Shaping a minibinder against a Pseudomonas DUF1652 protein

The surface this binder covers on its target, a DUF1652 domain-containing protein from Pseudomonas, is part polar and part greasy. A strand and loop supply Gln31 through Gln35, a helix adds Asp40, Tyr43, Tyr44, Leu47 and His48, and other loops contribute Arg13 and Pro60. The 65-residue binder meets them with its second and third helices.

Target sequence: MALPHLERPMAIRRHFEIRYRIHGQMKLFVQTDSQMTDSDAWYYACLHAGIGLMHDLTPPSEEIVVLKHHAERSGLTDVSWQEQT

Starting binder: MRKVRIARRFSDEELETIRNRLGLVVVDGVVYAYEDEEDEILAALDGANAEERRLYKYILRSLQQ

A model of the two together, with the target as the first chain:
Amino acid sequence: MALPHLERPMAIRRHFEIRYRIHGQMKLFVQTDSQMTDSDAWYYACLHAGIGLMHDLTPPSEEIVVLKHHAERSGLTDVSWQEQT
Amino acid sequence: MRKVRIARRFSDEELETIRNRLGLVVVDGVVYAYEDEEDEILAALDGANAEERRLYKYILRSLQQ
């Protein structure tokens, strides 16, 4: 019991409202995750908007700058998020 | 239980990570996730490095769609 139980993950389910603008149009969706940062929100917004993310070679410390730049070239702006209760 | 085919191509290195870290089914290079595996993905994010974080979040979103 201990080893199989110890391997079973304990999920932390949080719900985040993510808002973004794409080609001038505001979009909103809820993402279930265990954690959220500004970089995560831009990543999810790109996925929701259907923007291709072909270049994932950016060092972690600069990821949000590169990701934001890529998204903005594709028309995605004004990303924000807040946790729902 | 609903099984979701993840509609992305993965490198061999990514597939190995998915099999070993998430325990998801991989058949002929195609990743499948069941609804009850969402919790395992959520838990794996806690220890994920930068590349793993993006990989796991992609799969997580695909499963939730």

Every structure and outcome here is computed, with no experiment to confirm it. Each mutant is built on the current lead, initially the starting binder, and its mutations are kept only if it takes over.

Against the target, the K57V mutant is predicted to perform far worse than the starting binder. Binder Lys57, on the third helix, forms salt bridges with target Asp33 and Asp40, hydrogen-bonds to the Gln35 backbone and lies against Tyr43 and Tyr44. Valine lacks both the charge and the reach, which may be why no reliable complex emerges.

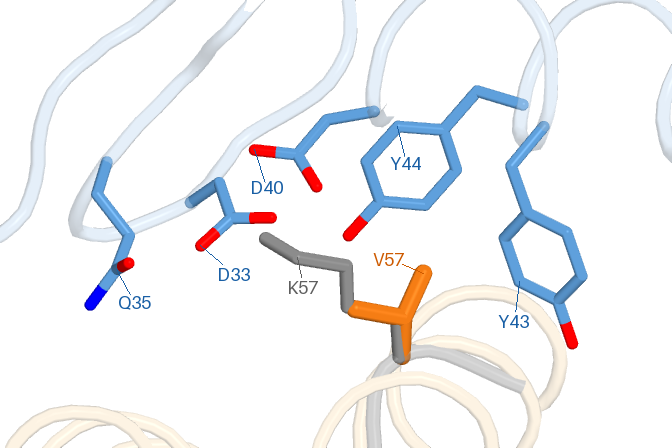
K57V overlaid on the lead's pose, with the old side chain gray, the new one orange and target Asp33, Gln35, Asp40, Tyr43 and Tyr44 blue. Each close-up shows one of several predicted models, with close polar atoms joined by dashes; some don't hold up in repeat predictions, and the text doesn't count them.

The predicted effect of K57A with R61T is sharply reduced target engagement. Besides the lysine, the binder loses Arg61, which hydrogen-bonds to target Gln31 and covers Tyr44, Leu47 and His48. The mutant's placement is uncertain, and the two effects cannot be separated.

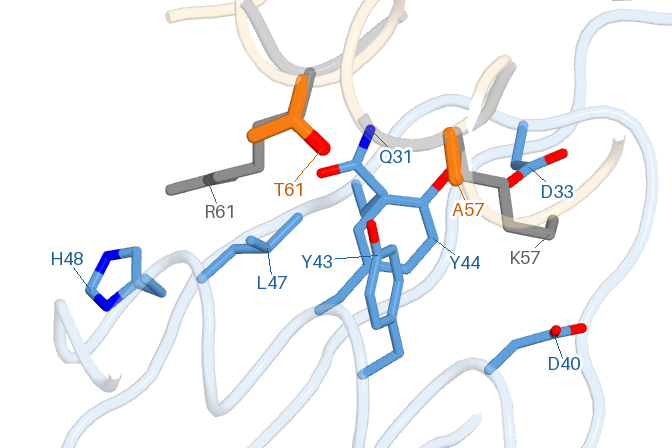
K57A and R61T overlaid on the lead's pose, near target Asp33, Asp40, Tyr44 and Leu47.

If R54K and Q64E were made, binding would be expected to suffer badly. Binder Arg54 pairs with target Asp40 and Glu63, while binder Gln64 hydrogen-bonds to target Gln31 and the Thr32 backbone. Both swaps look conservative but alter hydrogen-bonding groups, and together they leave no convincing fit.

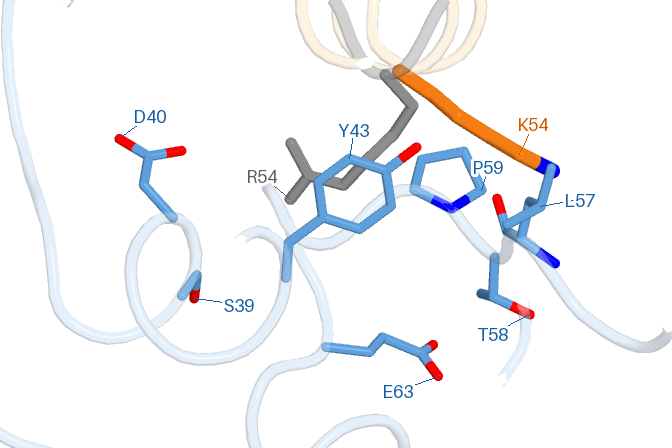
R54K beside target Ser39, Asp40, Tyr43 and Glu63.

The mutant carrying E38R and R54N is predicted to perform far worse than the current lead. Binder Glu38 forms a salt bridge with target Arg13, which an arginine could repel, and neutral Asn54 cannot replace the binder's salt bridges to target Asp40 and Glu63. Either might explain why it finds no dependable position.

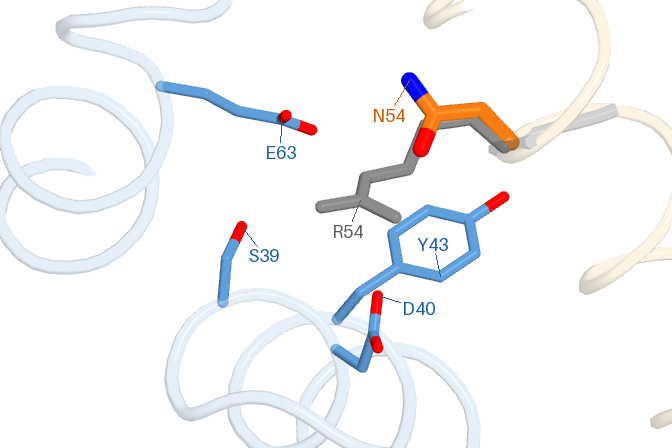
R54N overlaid on the lead's pose, near target Ser39, Asp40, Tyr43 and Glu63.

With R53Y, computed target engagement falls steeply. Binder Arg53 hydrogen-bonds to target Gln35 and pairs with Asp40. With tyrosine the complex is uncertain, suggesting that this polar spot needs a flexible, positive side chain.

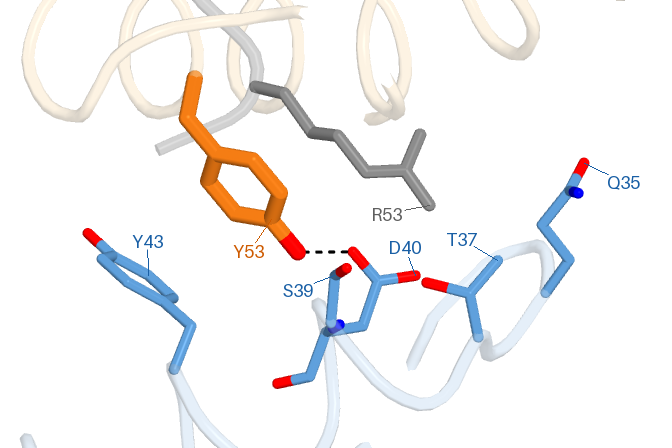
R53Y beside target Gln35, Thr37 and Asp40.

Making R54F would probably improve binding, according to the prediction. The binder gives up salt bridges to target Asp40 and Glu63 and a hydrogen bond to Ser39, but its new ring rests against target Tyr43, Pro60 and Glu63, and the backbone hydrogen bond to Tyr43 survives. Aromatic packing seems worth more here than charge. This mutant becomes the current lead.

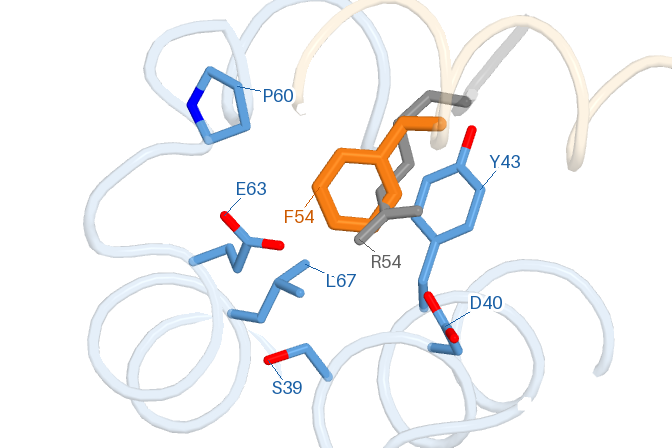
R54F beside target Asp40, Tyr43, Pro60 and Glu63.

The mutant combining E13K and F54R is predicted to do worse than the current lead. Binder position 13 has no lasting target contact either way, while the restored Arg54 regains its bridge to target Glu63 but not Asp40. Losing the ring is the likelier cause, given the previous result.

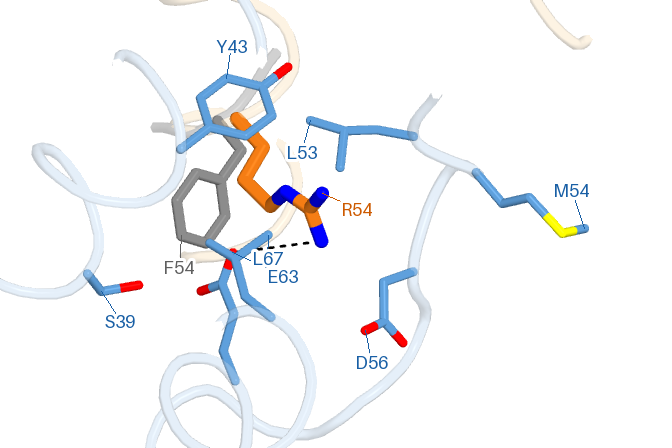
F54R beside target Ser39, Tyr43 and Glu63.

The modelled effect of L45H with D46L is a large loss of engagement. On the second helix, binder Leu45 makes a backbone hydrogen bond to target Gln35, which binder Asp46 only grazes. The mutant cannot be placed reliably, and these sparse contacts do not explain why.

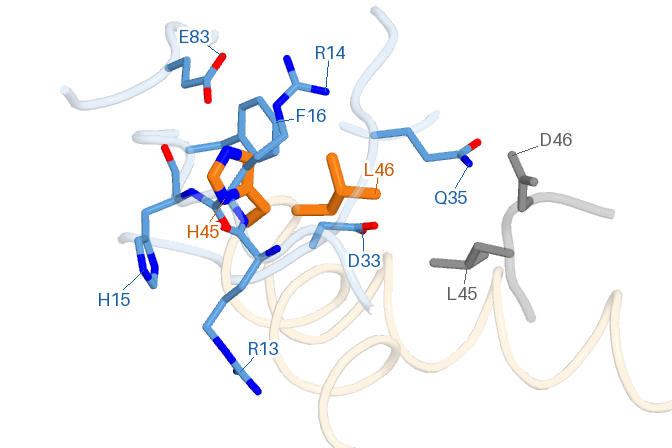
L45H and D46L overlaid on the lead's pose, near target Arg13, Asp33 and Gln35.

If L45I and A50L were made, binding would be expected to improve. Binder Ile45 packs against target Gln35 in place of the backbone hydrogen bond, while Leu50 trades alanine's contact with target Pro60 for a light brush with Pro59 and Glu63. Elsewhere, binder Asp46 gains a hydrogen bond to target Gln35, and binder Phe54 reaches target Ser39. The gain may reflect a subtle resettling, and both mutations enter the lead.

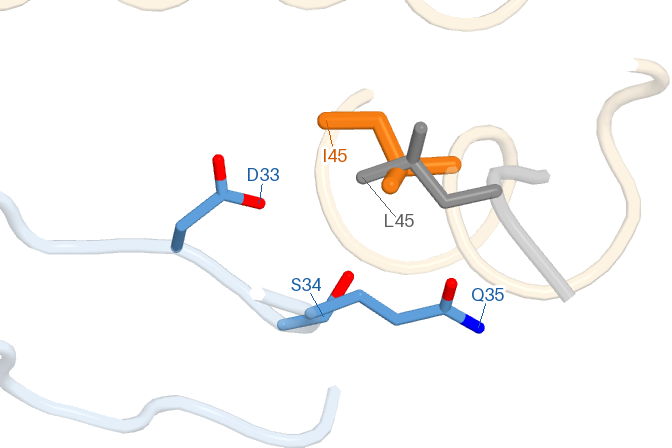
L45I beside target Asp33, Ser34 and Gln35.

Against the target, K57R is predicted to perform far worse than the current lead. Arginine keeps the salt bridges to target Asp33 and Asp40 but loses the hydrogen bond to the Gln35 backbone. Binder Asp39, Leu42 and Ile45 each shed a contact too, so charge alone appears insufficient where lysine's slimmer tip fits.

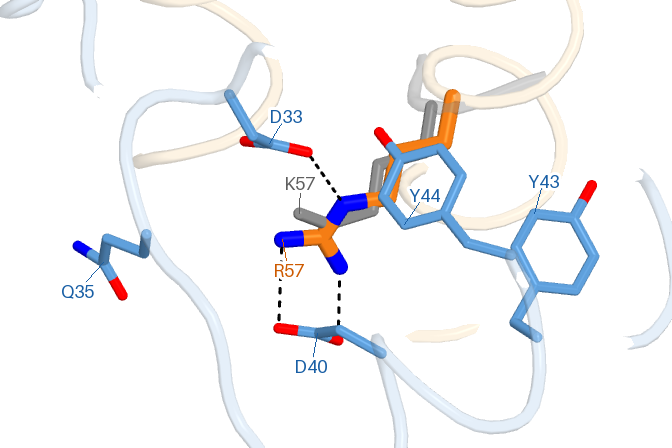
K57R beside target Asp33, Gln35, Asp40, Tyr43 and Tyr44.

With L50S and Q64R, predicted engagement drops sharply. Binder position 50 stays marginal, but Arg64 loses glutamine's hydrogen bonds to target Gln31 and Thr32. Binder Asp46 and Arg53 also each lose a contact with target Gln35, and gains elsewhere apparently do not compensate.

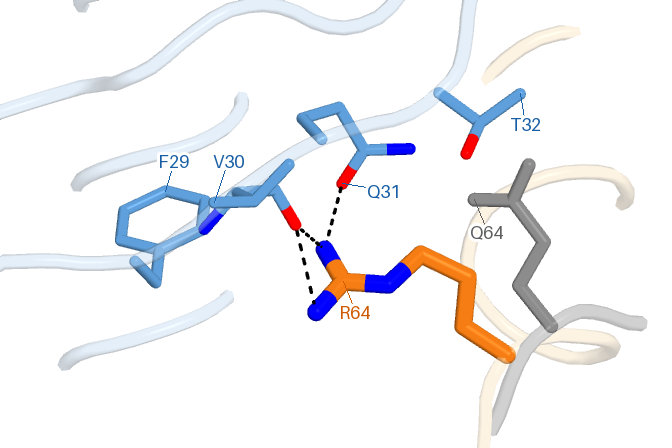
Q64R beside target Phe29, Val30, Gln31 and Thr32.

Introducing L42H and E51F would be expected to weaken binding severely. Binder Leu42 nestles against target Ala11, Arg13, Asp33 and Ser34. The more polar histidine keeps only the last two and loses the backbone hydrogen bond to Ser34. Binder Phe51 also gives up glutamate's contact with target Pro59, so either mutation could be responsible.

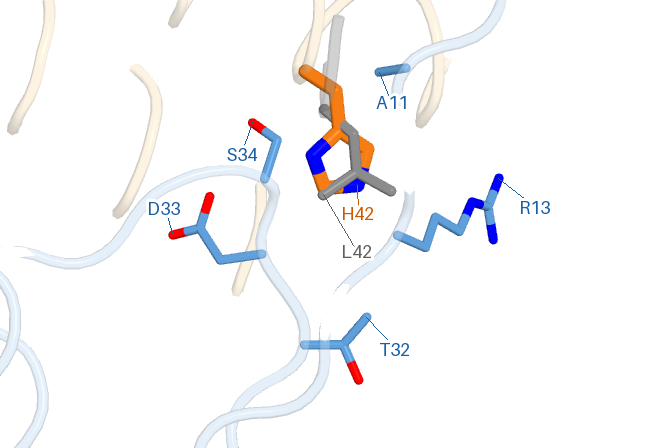
L42H beside target Ala11, Arg13, Asp33 and Ser34.

On its own, Q64R is predicted to perform far worse than the current lead. No trustworthy complex forms, so this mutation is damaging even without L50S. Glutamine's neutral amide probably suits the target strand at Gln31 and Thr32 better than a charged group does.

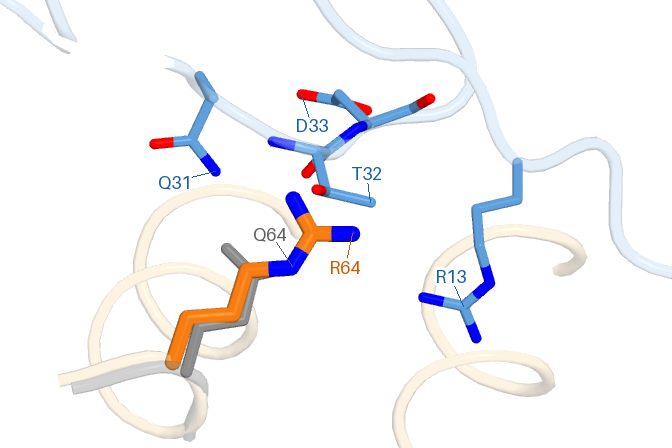
Q64R overlaid on the lead's pose, near target Gln31, Thr32 and Asp33.

The computed effect of R8V with R21I is greatly reduced engagement. Binder Arg8, in a loop, only skims target His55, and binder Arg21 has no consistent partner on the target. The mutant's placement becomes uncertain, for reasons the contacts do not reveal.

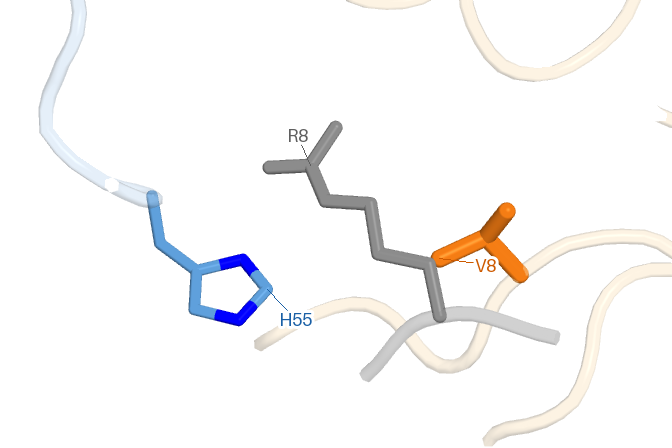
R8V overlaid on the lead's pose, near target His55.

If D46E and R61F were made, binding would be predicted to improve. In the current lead, binder Arg61 lies against target Tyr44 and Leu47, and phenylalanine adds His48, plausibly a good match for this ring-rich patch. Binder Glu46 exchanges aspartate's hydrogen bonds to target Ser34 and Gln35 for packing against both and Ala11. Neither earns the credit alone, and both join the lead.

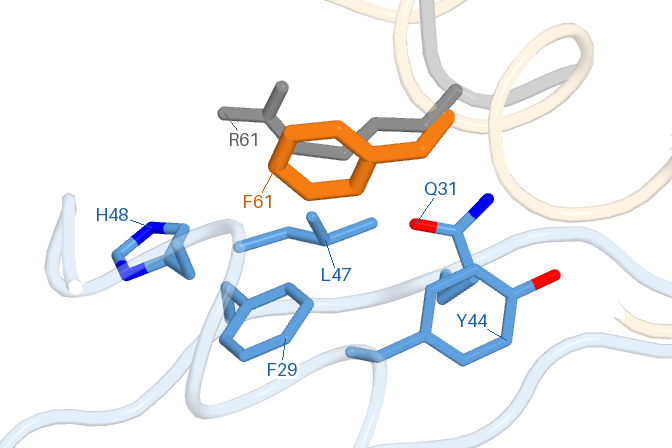
R61F beside target Gln31, Tyr44, Leu47 and His48.

The mutant with R53I and F61Y is predicted to fare far worse than the current lead. Isoleucine cannot reproduce binder Arg53's polar bonds to target Gln35 and Asp40, and tyrosine adds a hydroxyl near target Tyr44 and Leu47. The unsettled complex echoes R53Y, so the hydroxyl may not be at fault.

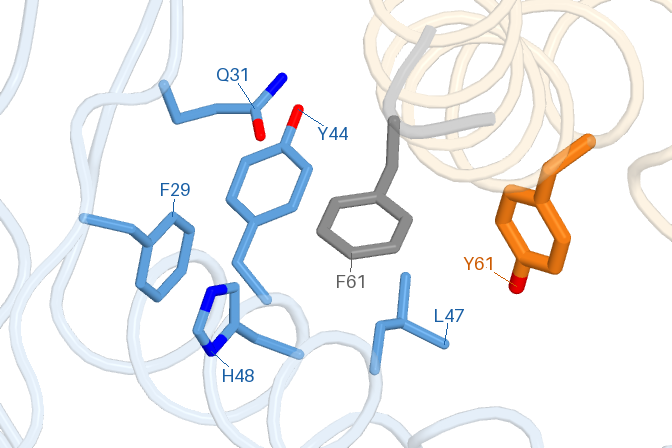
F61Y overlaid on the lead's pose, near target Tyr44, Leu47 and His48.

With D39F, predicted engagement is comparable to that of the current lead. The binder swaps a salt bridge with target Arg13 for packing against Ala11, apparently an even trade, and the lead keeps Asp39.

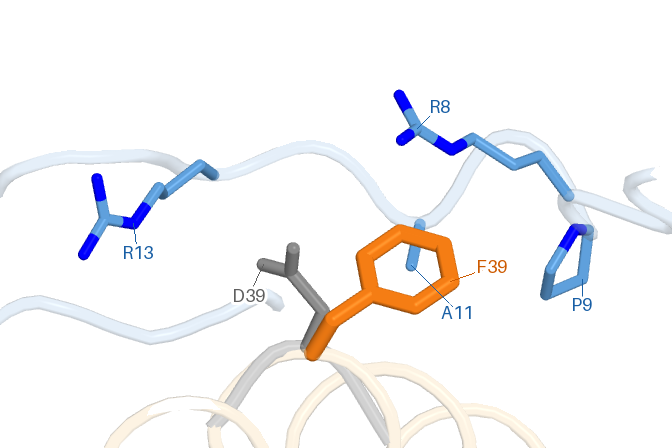
D39F beside target Pro9, Ala11 and Arg13.

The best design overall carries L45I, D46E, A50L, R54F and R61F. It is predicted to bind far better than the starting binder, with a confidently modelled interface.

Final binder: MRKVRIARRFSDEELETIRNRLGLVVVDGVVYAYEDEEDEILAAIEGANLEERFLYKYILFSLQQ

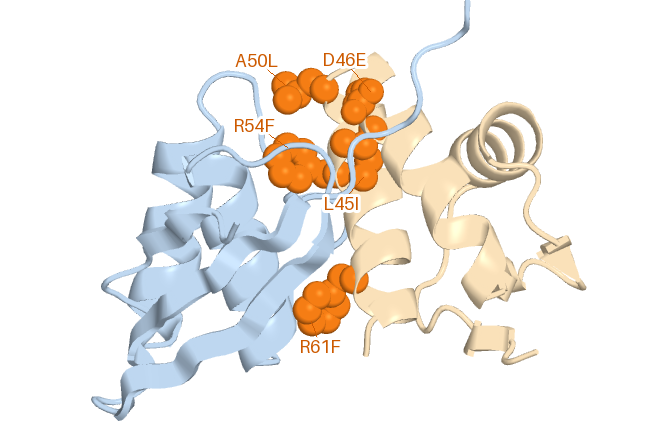
The final complex, with the target pale blue, the binder pale orange and side chains that differ from the start as orange spheres.

For this target, the predictions favor a third helix that combines precise polar contacts with aromatic packing. Binder Lys57 bridges target Asp33 and Asp40, binder Arg53 holds target Gln35 and Asp40, and binder Gln64 hydrogen-bonds to the target strand. Phenylalanine is favored at binder position 54, against target Tyr43, and at 61, against target Tyr44, Leu47 and His48, though the latter is seen only alongside D46E. On the binder's second helix, the favored design keeps hydrophobic Leu42 near target Ser34 and acidic Glu38 near target Arg13, while position 39 accepts an acid or a ring.

The predictions argue most clearly against replacing binder Lys57, even with arginine, removing the charge at 53, or putting arginine at 64. A salt bridge alone says little about whether a residue can be replaced, since those made by binder positions 39 and 54 appear expendable.